The binder covers a patch of dynein light chain from Basidiomycota where several beta strands and their loops lie beside a lysine-bearing helix. The target is a small protein known for gripping extended stretches of its partners.

Target sequence: MSEKVDTSNETSVATKDGLGSAPKAIIKNVDMSEEMQQESVDIASHALEKFNVEKDIAAQIKKEFDRRHGPTWHVVVGKNFGSYVTHETKHFIYFYVGSLAILIWKS

Starting binder, 69 residues: GRIIIPLDIEDKRGRRVNLIIEVDENEELVILIYLLISREAFERVRRRYAGYDNIDVELEDGFLVIIVR

The predicted pose of the binder on its target:
Amino acid sequence: MSEKVDTSNETSVATKDGLGSAPKAIIKNVDMSEEMQQESVDIASHALEKFNVEKDIAAQIKKEFDRRHGPTWHVVVGKNFGSYVTHETKHFIYFYVGSLAILIWKS
Amino acid sequence: GRIIIPLDIEDKRGRRVNLIIEVDENEELVILIYLLISREAFERVRRRYAGYDNIDVELEDGFLVIIVR
Repeated sequence: MSEKVDTSNETSVATKDGLGSAPKAIIKNVDMSEEMQQESVDIASHALEKFNVEKDIAAQIKKEFDRRHGPTWHVVVGKNFGSYVTHETKHFIYFYVGSLAILIWKS
Repeated sequence: GRIIIPLDIEDKRGRRVNLIIEVDENEELVILIYLLISREAFERVRRRYAGYDNIDVELEDGFLVIIVR
């Protein structure tokens, strides 16, 4: 029973760290340029290398996006959650790195 | 069933942040949501979820943190 936003547009993206054993990134839903999609994956992958706690990972991602692209970005990090975003369609990405689900959007 | 967490709040610029998170009630889950919000917006969210035993709403360094267990 899937009442979530459709994930039929799944895209697997390699991380830029190139470490050979980096977690696989899978984009579930996106409204974002391809350049920024890759940037999201890279920033998230780097945050995962530095931090183990979801809140620290989310804070690092948000901080980096705010620094690079200006405020205000929001981040959700967790496991086994679904999401539905009805109003933020132009700067939005929802993806997995390994088993961790990551949602990033700008308001 | 499912737990639905709608977030419909104003950020510090007066813009609306609209997000709905759906969590399967039968799964153990930790969701951390980092939003830079006003204290007024935080208190509104805290009151909205006060009746849920498995949802903790915290404000940490100006960020909204929601934990669903």

At the outset, the binder's second strand pairs backbone to backbone with target Gly82 and Tyr84, while its third strand reaches target Phe81 and Lys55. Every structure here, and every verdict on whether binding rises, falls or holds steady, is computed rather than measured. Each candidate carries changes to the binder and is compared with the best design so far.

Should we expect p.Leu19Phe with p.Leu35Val to boost binding? Leu19, on the second strand, rests against target Val85 and Trp105, and Leu35, in a loop, against target His74. No, expect no real change. Phe19 keeps the same partners, while Val35 only grazes His74. The patch beneath position 19 seems to have room for a ring, but neither change is kept.

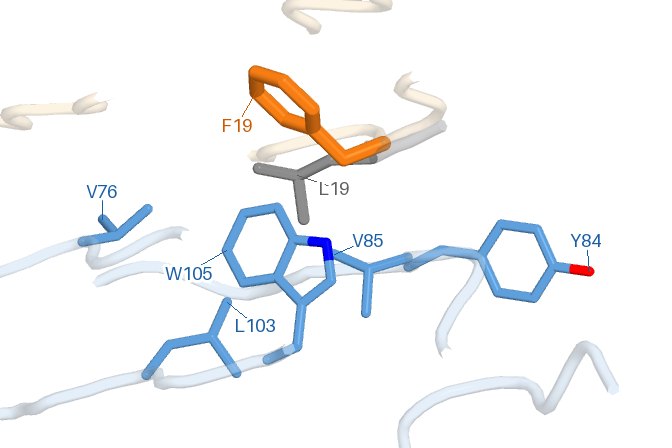
The p.Leu19Phe change near target Val85 and Trp105, with the old side chain gray, the new one orange and target residues blue. Dashes in these pictures mark polar contacts in a single prediction; the text counts only contacts that most of the models share.

Could p.Asn18Leu with p.Leu19Arg give the binder a tighter hold? Asn18 hardly reaches target Val85 and Thr86, whereas Leu19 sits on Val85 and Trp105. No, a looser hold is predicted, and the pair is dropped. The candidate has no dependable pose. A charge on that nonpolar patch is a plausible cause, though the two changes cannot be separated.

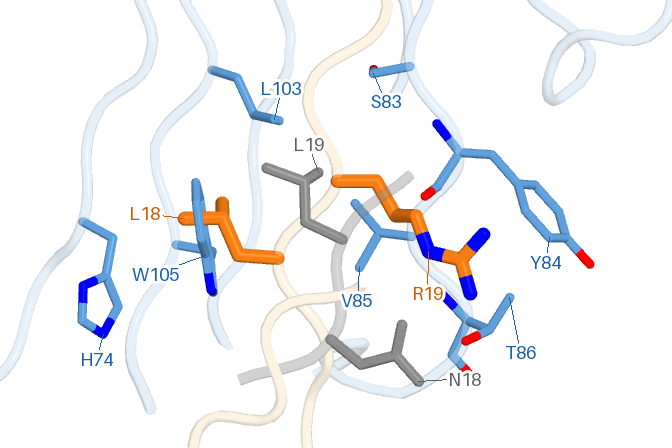
The p.Asn18Leu and p.Leu19Arg changes beside target Val85, Thr86 and Trp105.

How would you describe the impact of p.Leu32Glu on binding? Leu32, on the third strand, leans on Lys55 of the target helix. Negative, by the prediction, so leucine stays. No reliable pose emerges to explain why. Glutamate might seem a good match for lysine, but partly burying its charge may cost more than the attraction repays.

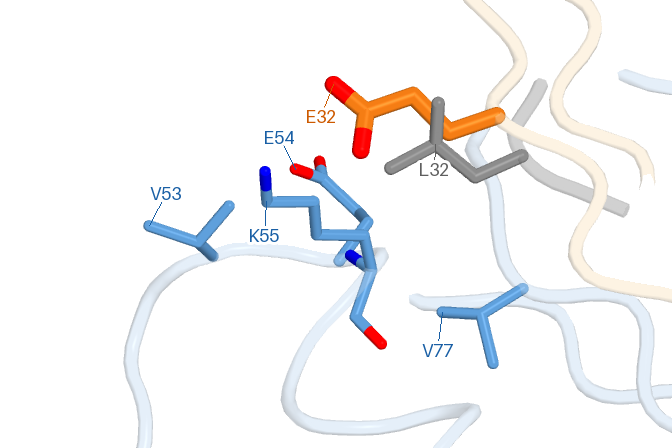
The p.Leu32Glu change near target Glu54, Lys55 and Val77.

If we swap in p.Leu29Val, does the binder hold on any differently? Leu29, also on the third strand, lies against target Phe81. Not really; the modelled hold is much as before. Val29 just brushes target Lys79 and Phe81, and binder Arg15 loses its hydrogen bond to the backbone of target Ser107. Neither weakened contact appears decisive, and the change is set aside.

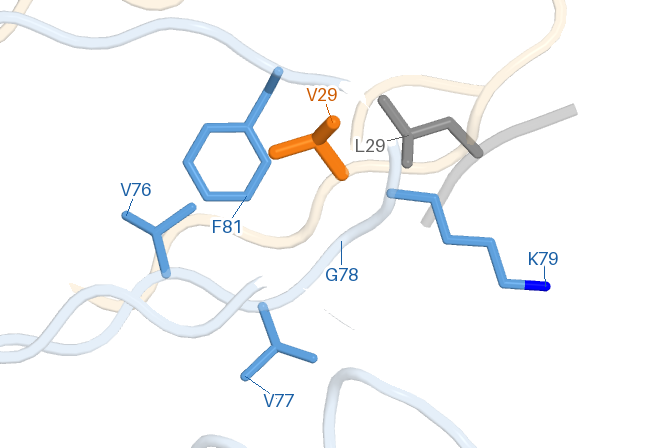
The p.Leu29Val change near target Lys79 and Phe81.

How does p.Glu28Ser look for binding? Glu28, early in the third strand, has no lasting contact with the target. Promising: predicted binding improves, and this becomes the best design so far. Ser28 forms a hydrogen bond with target Glu54, although binder Arg15 loses its bond to target Ser107. A small hydroxyl probably suits this acidic neighbor better than another negative charge does.

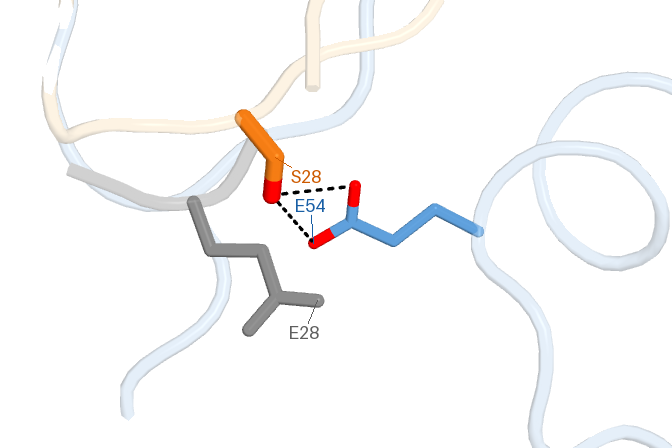
The p.Glu28Ser change beside target Glu54.

Is p.Ile33Leu likely to hurt the interaction? Ile33, late in the third strand, touches target His74. No, the interaction is predicted to stay about the same. Leu33 meets target Trp105 instead, apparently an even trade of one ring for another, and isoleucine is retained.

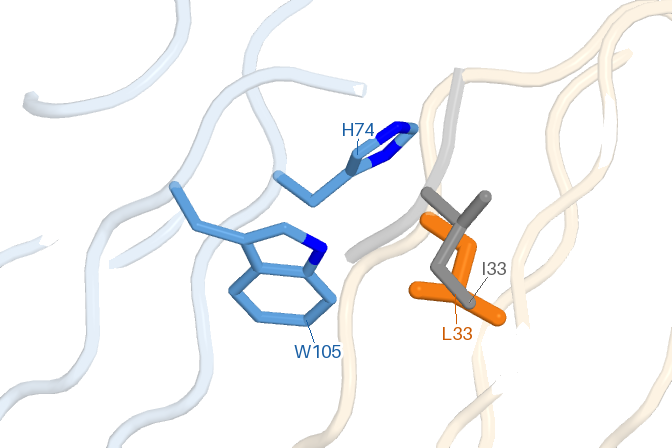
The p.Ile33Leu change with target His74 and Trp105.

Should we expect a boost from p.Ile21Lys together with p.Ile33Leu? Ile21, on the second strand, nestles against target Val76, Phe81 and Ser83, and Ile33 against His74. No, expect a steep decline; the candidate is discarded. It finds no convincing pose. Since p.Ile33Leu alone makes little difference, the evidence points to Lys21, which presumably forces a charge into a largely nonpolar site.

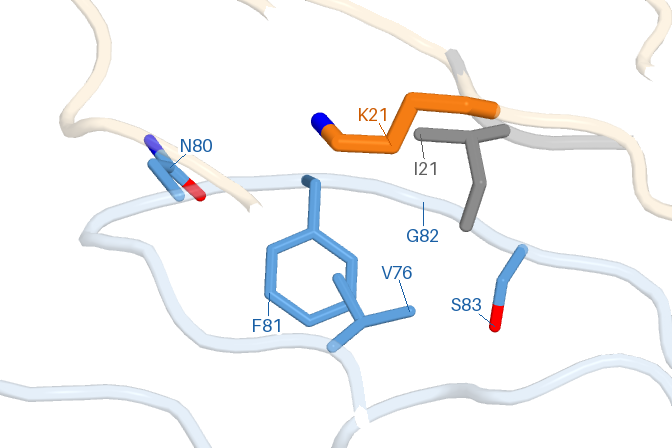
The p.Ile21Lys change among target Val76, Phe81 and Ser83.

Could p.Glu22His tighten the hold? Glu22, on the second strand, pairs through its backbone with target Gly82. No, the computed hold stays similar, and the change is not adopted. His22 keeps that pairing, as it can because the bond needs no side-chain atoms. Elsewhere, binder Glu60 settles against target Lys55 and binder Ile21 slips off target Ser83.

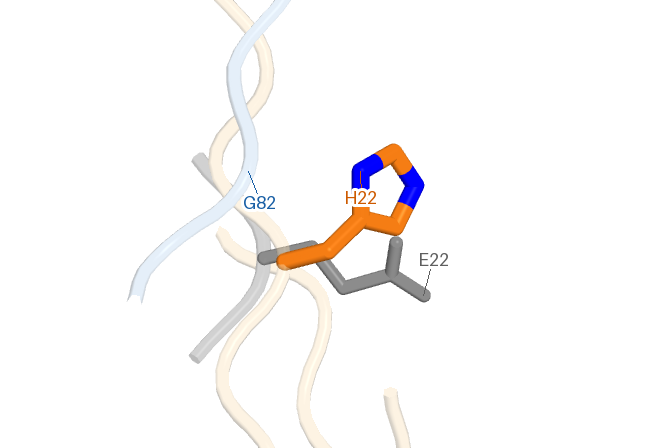
The p.Glu22His change beside target Gly82.

What impact does p.Asn18Thr have on binding? In the best design so far, Asn18 shares backbone hydrogen bonding with target Thr86. Negligible, according to the prediction. Thr18 bonds in the same way, so threonine's liking for strands seems to add little where the pairing already exists. Asparagine remains.

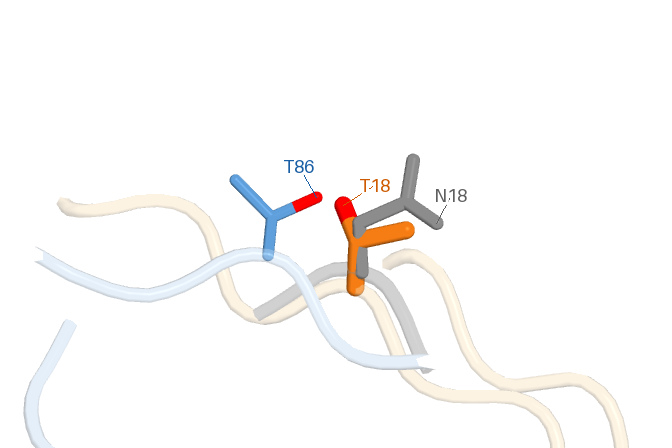
The p.Asn18Thr change beside target Thr86.

With p.Leu19Met swapped in, does the binder grip any differently? Leu19 still lies on target Val85 and Trp105. Not really; the expected grip is the same, so leucine stays. Met19 covers both residues, though binder Ile21 loses touch with target Val76. Along with the phenylalanine candidate, this suggests that nonpolar character matters more here than exact shape.

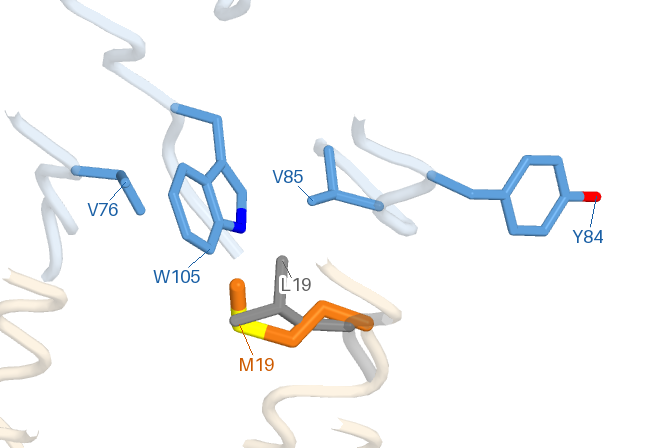
The p.Leu19Met change near target Val85 and Trp105.

How do p.Ser28Asn and p.Tyr34Gln look together? Ser28 hydrogen-bonds to target Glu54, and Tyr34, in the loop after the third strand, now lies against target Lys62 and Thr72. Poor; predicted binding deteriorates, and both are left behind. The pose is too uncertain to show new contacts. Asparagine may fit less well beside Glu54, but either change could be responsible.

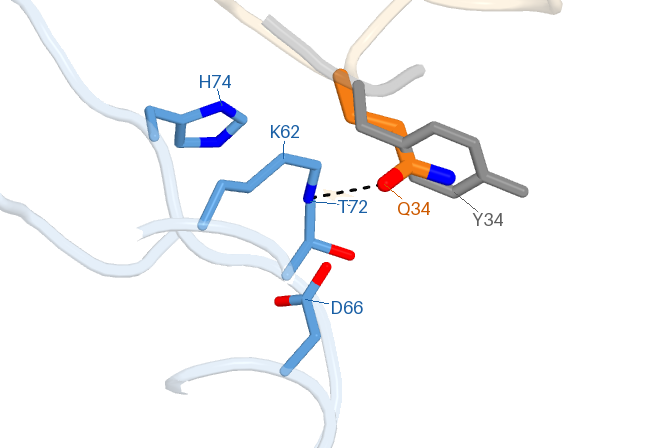
The p.Tyr34Gln change near target Lys62, Thr72 and His74.

Are p.Glu22Val and p.Glu27Ser likely to hurt the interaction? Glu22 pairs with the backbone of target Gly82, and Glu27, in the loop before the third strand, rests on target Asn80. No, they are predicted to help, and both join the best design so far. Val22 preserves the pairing, and Ser27 stays against Asn80 while adding a hydrogen bond to its backbone. Binder Phe63 loses contact with target Lys62. The new bond, valine's preference for strands or the removal of negative charge could each contribute.

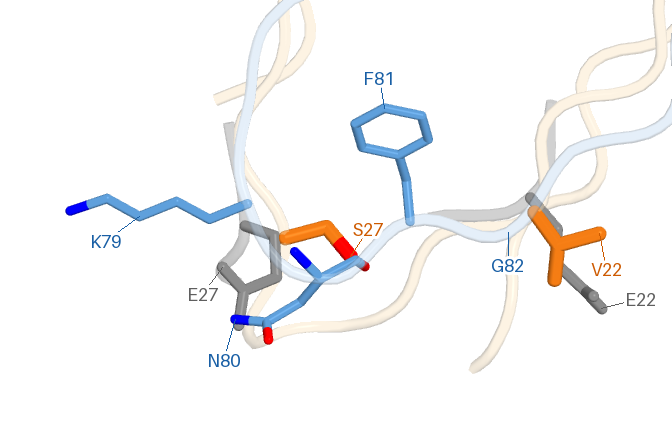
The p.Glu22Val and p.Glu27Ser changes near target Asn80, Phe81 and Gly82.

Should we expect p.Val17Glu to boost binding? Val17, on the second strand, presses against target His74. No, expect a large decline, so valine is kept. Glu17 makes no consistent contact. Binder Arg16 also loses its backbone hydrogen bond to target Ser107, while binder Asn18 gains one to target Thr86. A compact nonpolar side chain probably seats this end of the strand in a way that a flexible, charged one cannot.

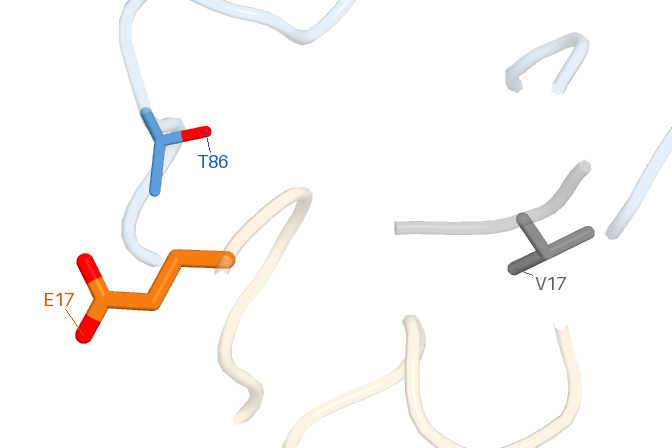
The p.Val17Glu change near target Thr86.

Could p.Val22Glu with p.Leu32Arg give a tighter hold? Val22 pairs with target Gly82; Leu32 now sits on target Ala58 and Ala59 and pairs with the backbone of Val75. No, the predicted hold is far looser, and the pair is rejected. No trustworthy pose is found. Earlier designs accommodate Glu22, so suspicion falls on Arg32, bulky and positive beside a lysine-bearing helix, though this candidate does not isolate it.

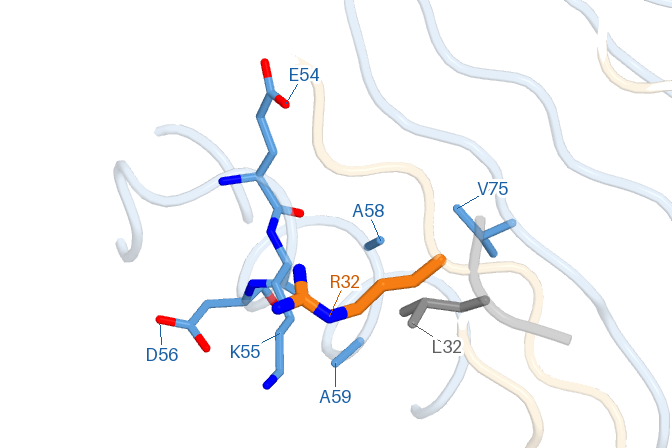
The p.Leu32Arg change near target Lys55, Ala58, Ala59 and Val75.

How would you describe the impact of p.Tyr34Gly? Tyr34 leans on target Lys62 and makes a backbone hydrogen bond to target His74. Strongly positive in the prediction, making this the best design so far. Gly34 keeps the bond to His74, while binder Phe63 comes to rest on target Lys62 and binder Val65 on target Lys55. Removing the side chain altogether may free the loop and let the binder's fifth strand close against the helix.

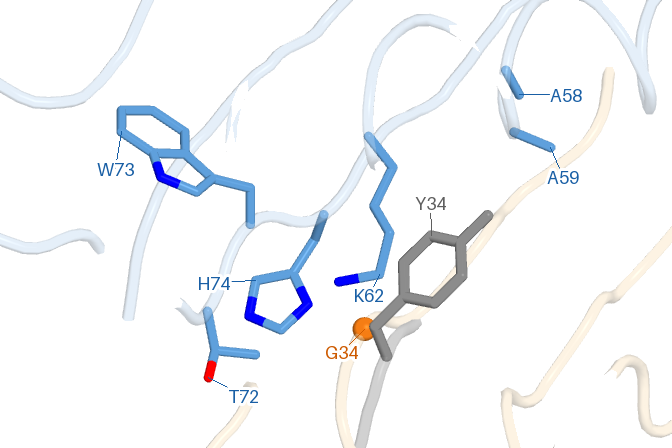
The p.Tyr34Gly change near target Lys62, Thr72 and His74.

If we swap in p.Ile20Gln, does the hold differ? Ile20, on the second strand, pairs with the backbone of target Tyr84 and also lies against that residue. Not really; it is computed to be about the same. Gln20 keeps both interactions, suggesting that this position tolerates a polar side chain. The change is not carried forward.

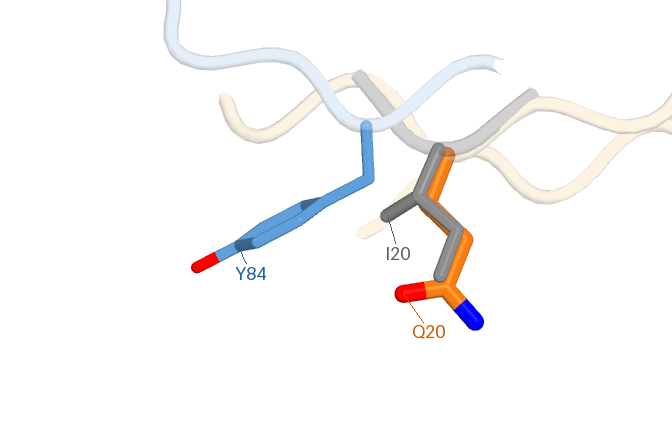
The p.Ile20Gln change beside target Tyr84.

How does p.Leu32Gln look for binding? Leu32 contacts target Ala58, Ala59 and Lys62 and pairs with the backbone of Val75. Unremarkable, with predicted binding essentially unchanged, so leucine stays. Gln32 keeps these contacts and also nestles against Val75. Binder Gly34 gains backbone pairing with target Trp73, and binder Leu35 touches target Thr72. Charge, more than polarity, may therefore be the difficulty at position 32, although glutamate and arginine are tested in earlier designs.

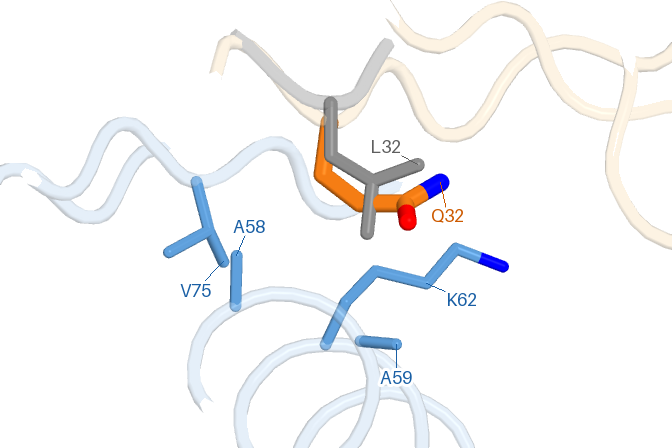
The p.Leu32Gln change among target Ala58, Ala59, Lys62 and Val75.

Is p.Ser27Asn likely to hurt the interaction? Ser27 hydrogen-bonds to the backbone of target Asn80. No, the modelled interaction stays much the same, and serine is retained. Asn27 rests on target Lys79 instead, and binder Leu29 loses contact with target Val76. The bond to Asn80 thus looks replaceable.

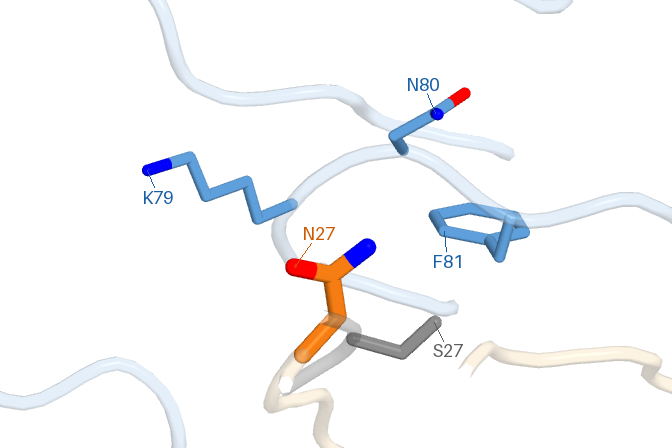
The p.Ser27Asn change near target Lys79, Asn80 and Phe81.

The best design overall carries p.Glu22Val, p.Glu27Ser, p.Glu28Ser and p.Tyr34Gly. It has a confidently modelled interface and is predicted to bind far better than the starting binder.

Final binder: GRIIIPLDIEDKRGRRVNLIIVVDENSSLVILIGLLISREAFERVRRRYAGYDNIDVELEDGFLVIIVR

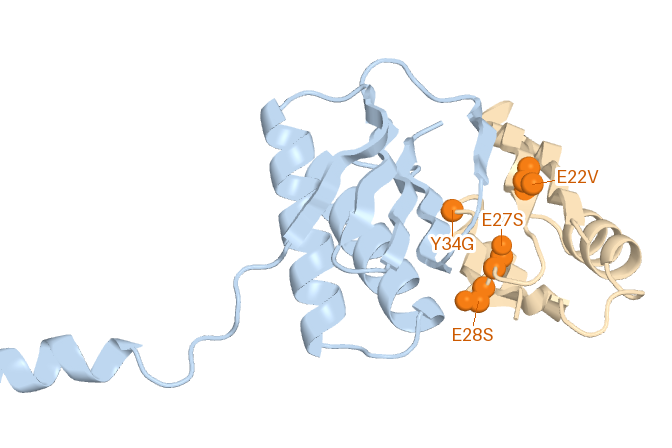
The whole final complex, with the target pale blue, the binder pale orange and side chains that differ from the start as orange spheres.

For this target, the predictions favor a binder that pairs backbones along two strands. Binder positions 18, 20 and 22 bond to target Thr86, Tyr84 and Gly82, and positions 28, 30 and 32 to target Lys79, Val77 and Val75. The first set accepts some variety: asparagine or threonine at 18, isoleucine or glutamine at 20.

The side chains between them are best kept nonpolar: valine at 17 against target His74, leucine, methionine or phenylalanine at 19 against target Val85 and Trp105, and isoleucine at 21 against target Phe81. Facing the target helix, position 32 suits an uncharged leucine or glutamine, and glycine at 34 gives the largest predicted gain, with binder Phe63 and Val65 lying on target Lys62 and Lys55. Binder Glu58 and Glu60 form salt bridges with that same Lys55. Serine is favored over glutamate at 28, and valine at 22 with serine or asparagine at 27 does better than the original glutamates.

The predictions argue against a bulky tyrosine at 34 and against charges at 17, 21 and 32, and probably at 19, where the evidence comes only from a paired change.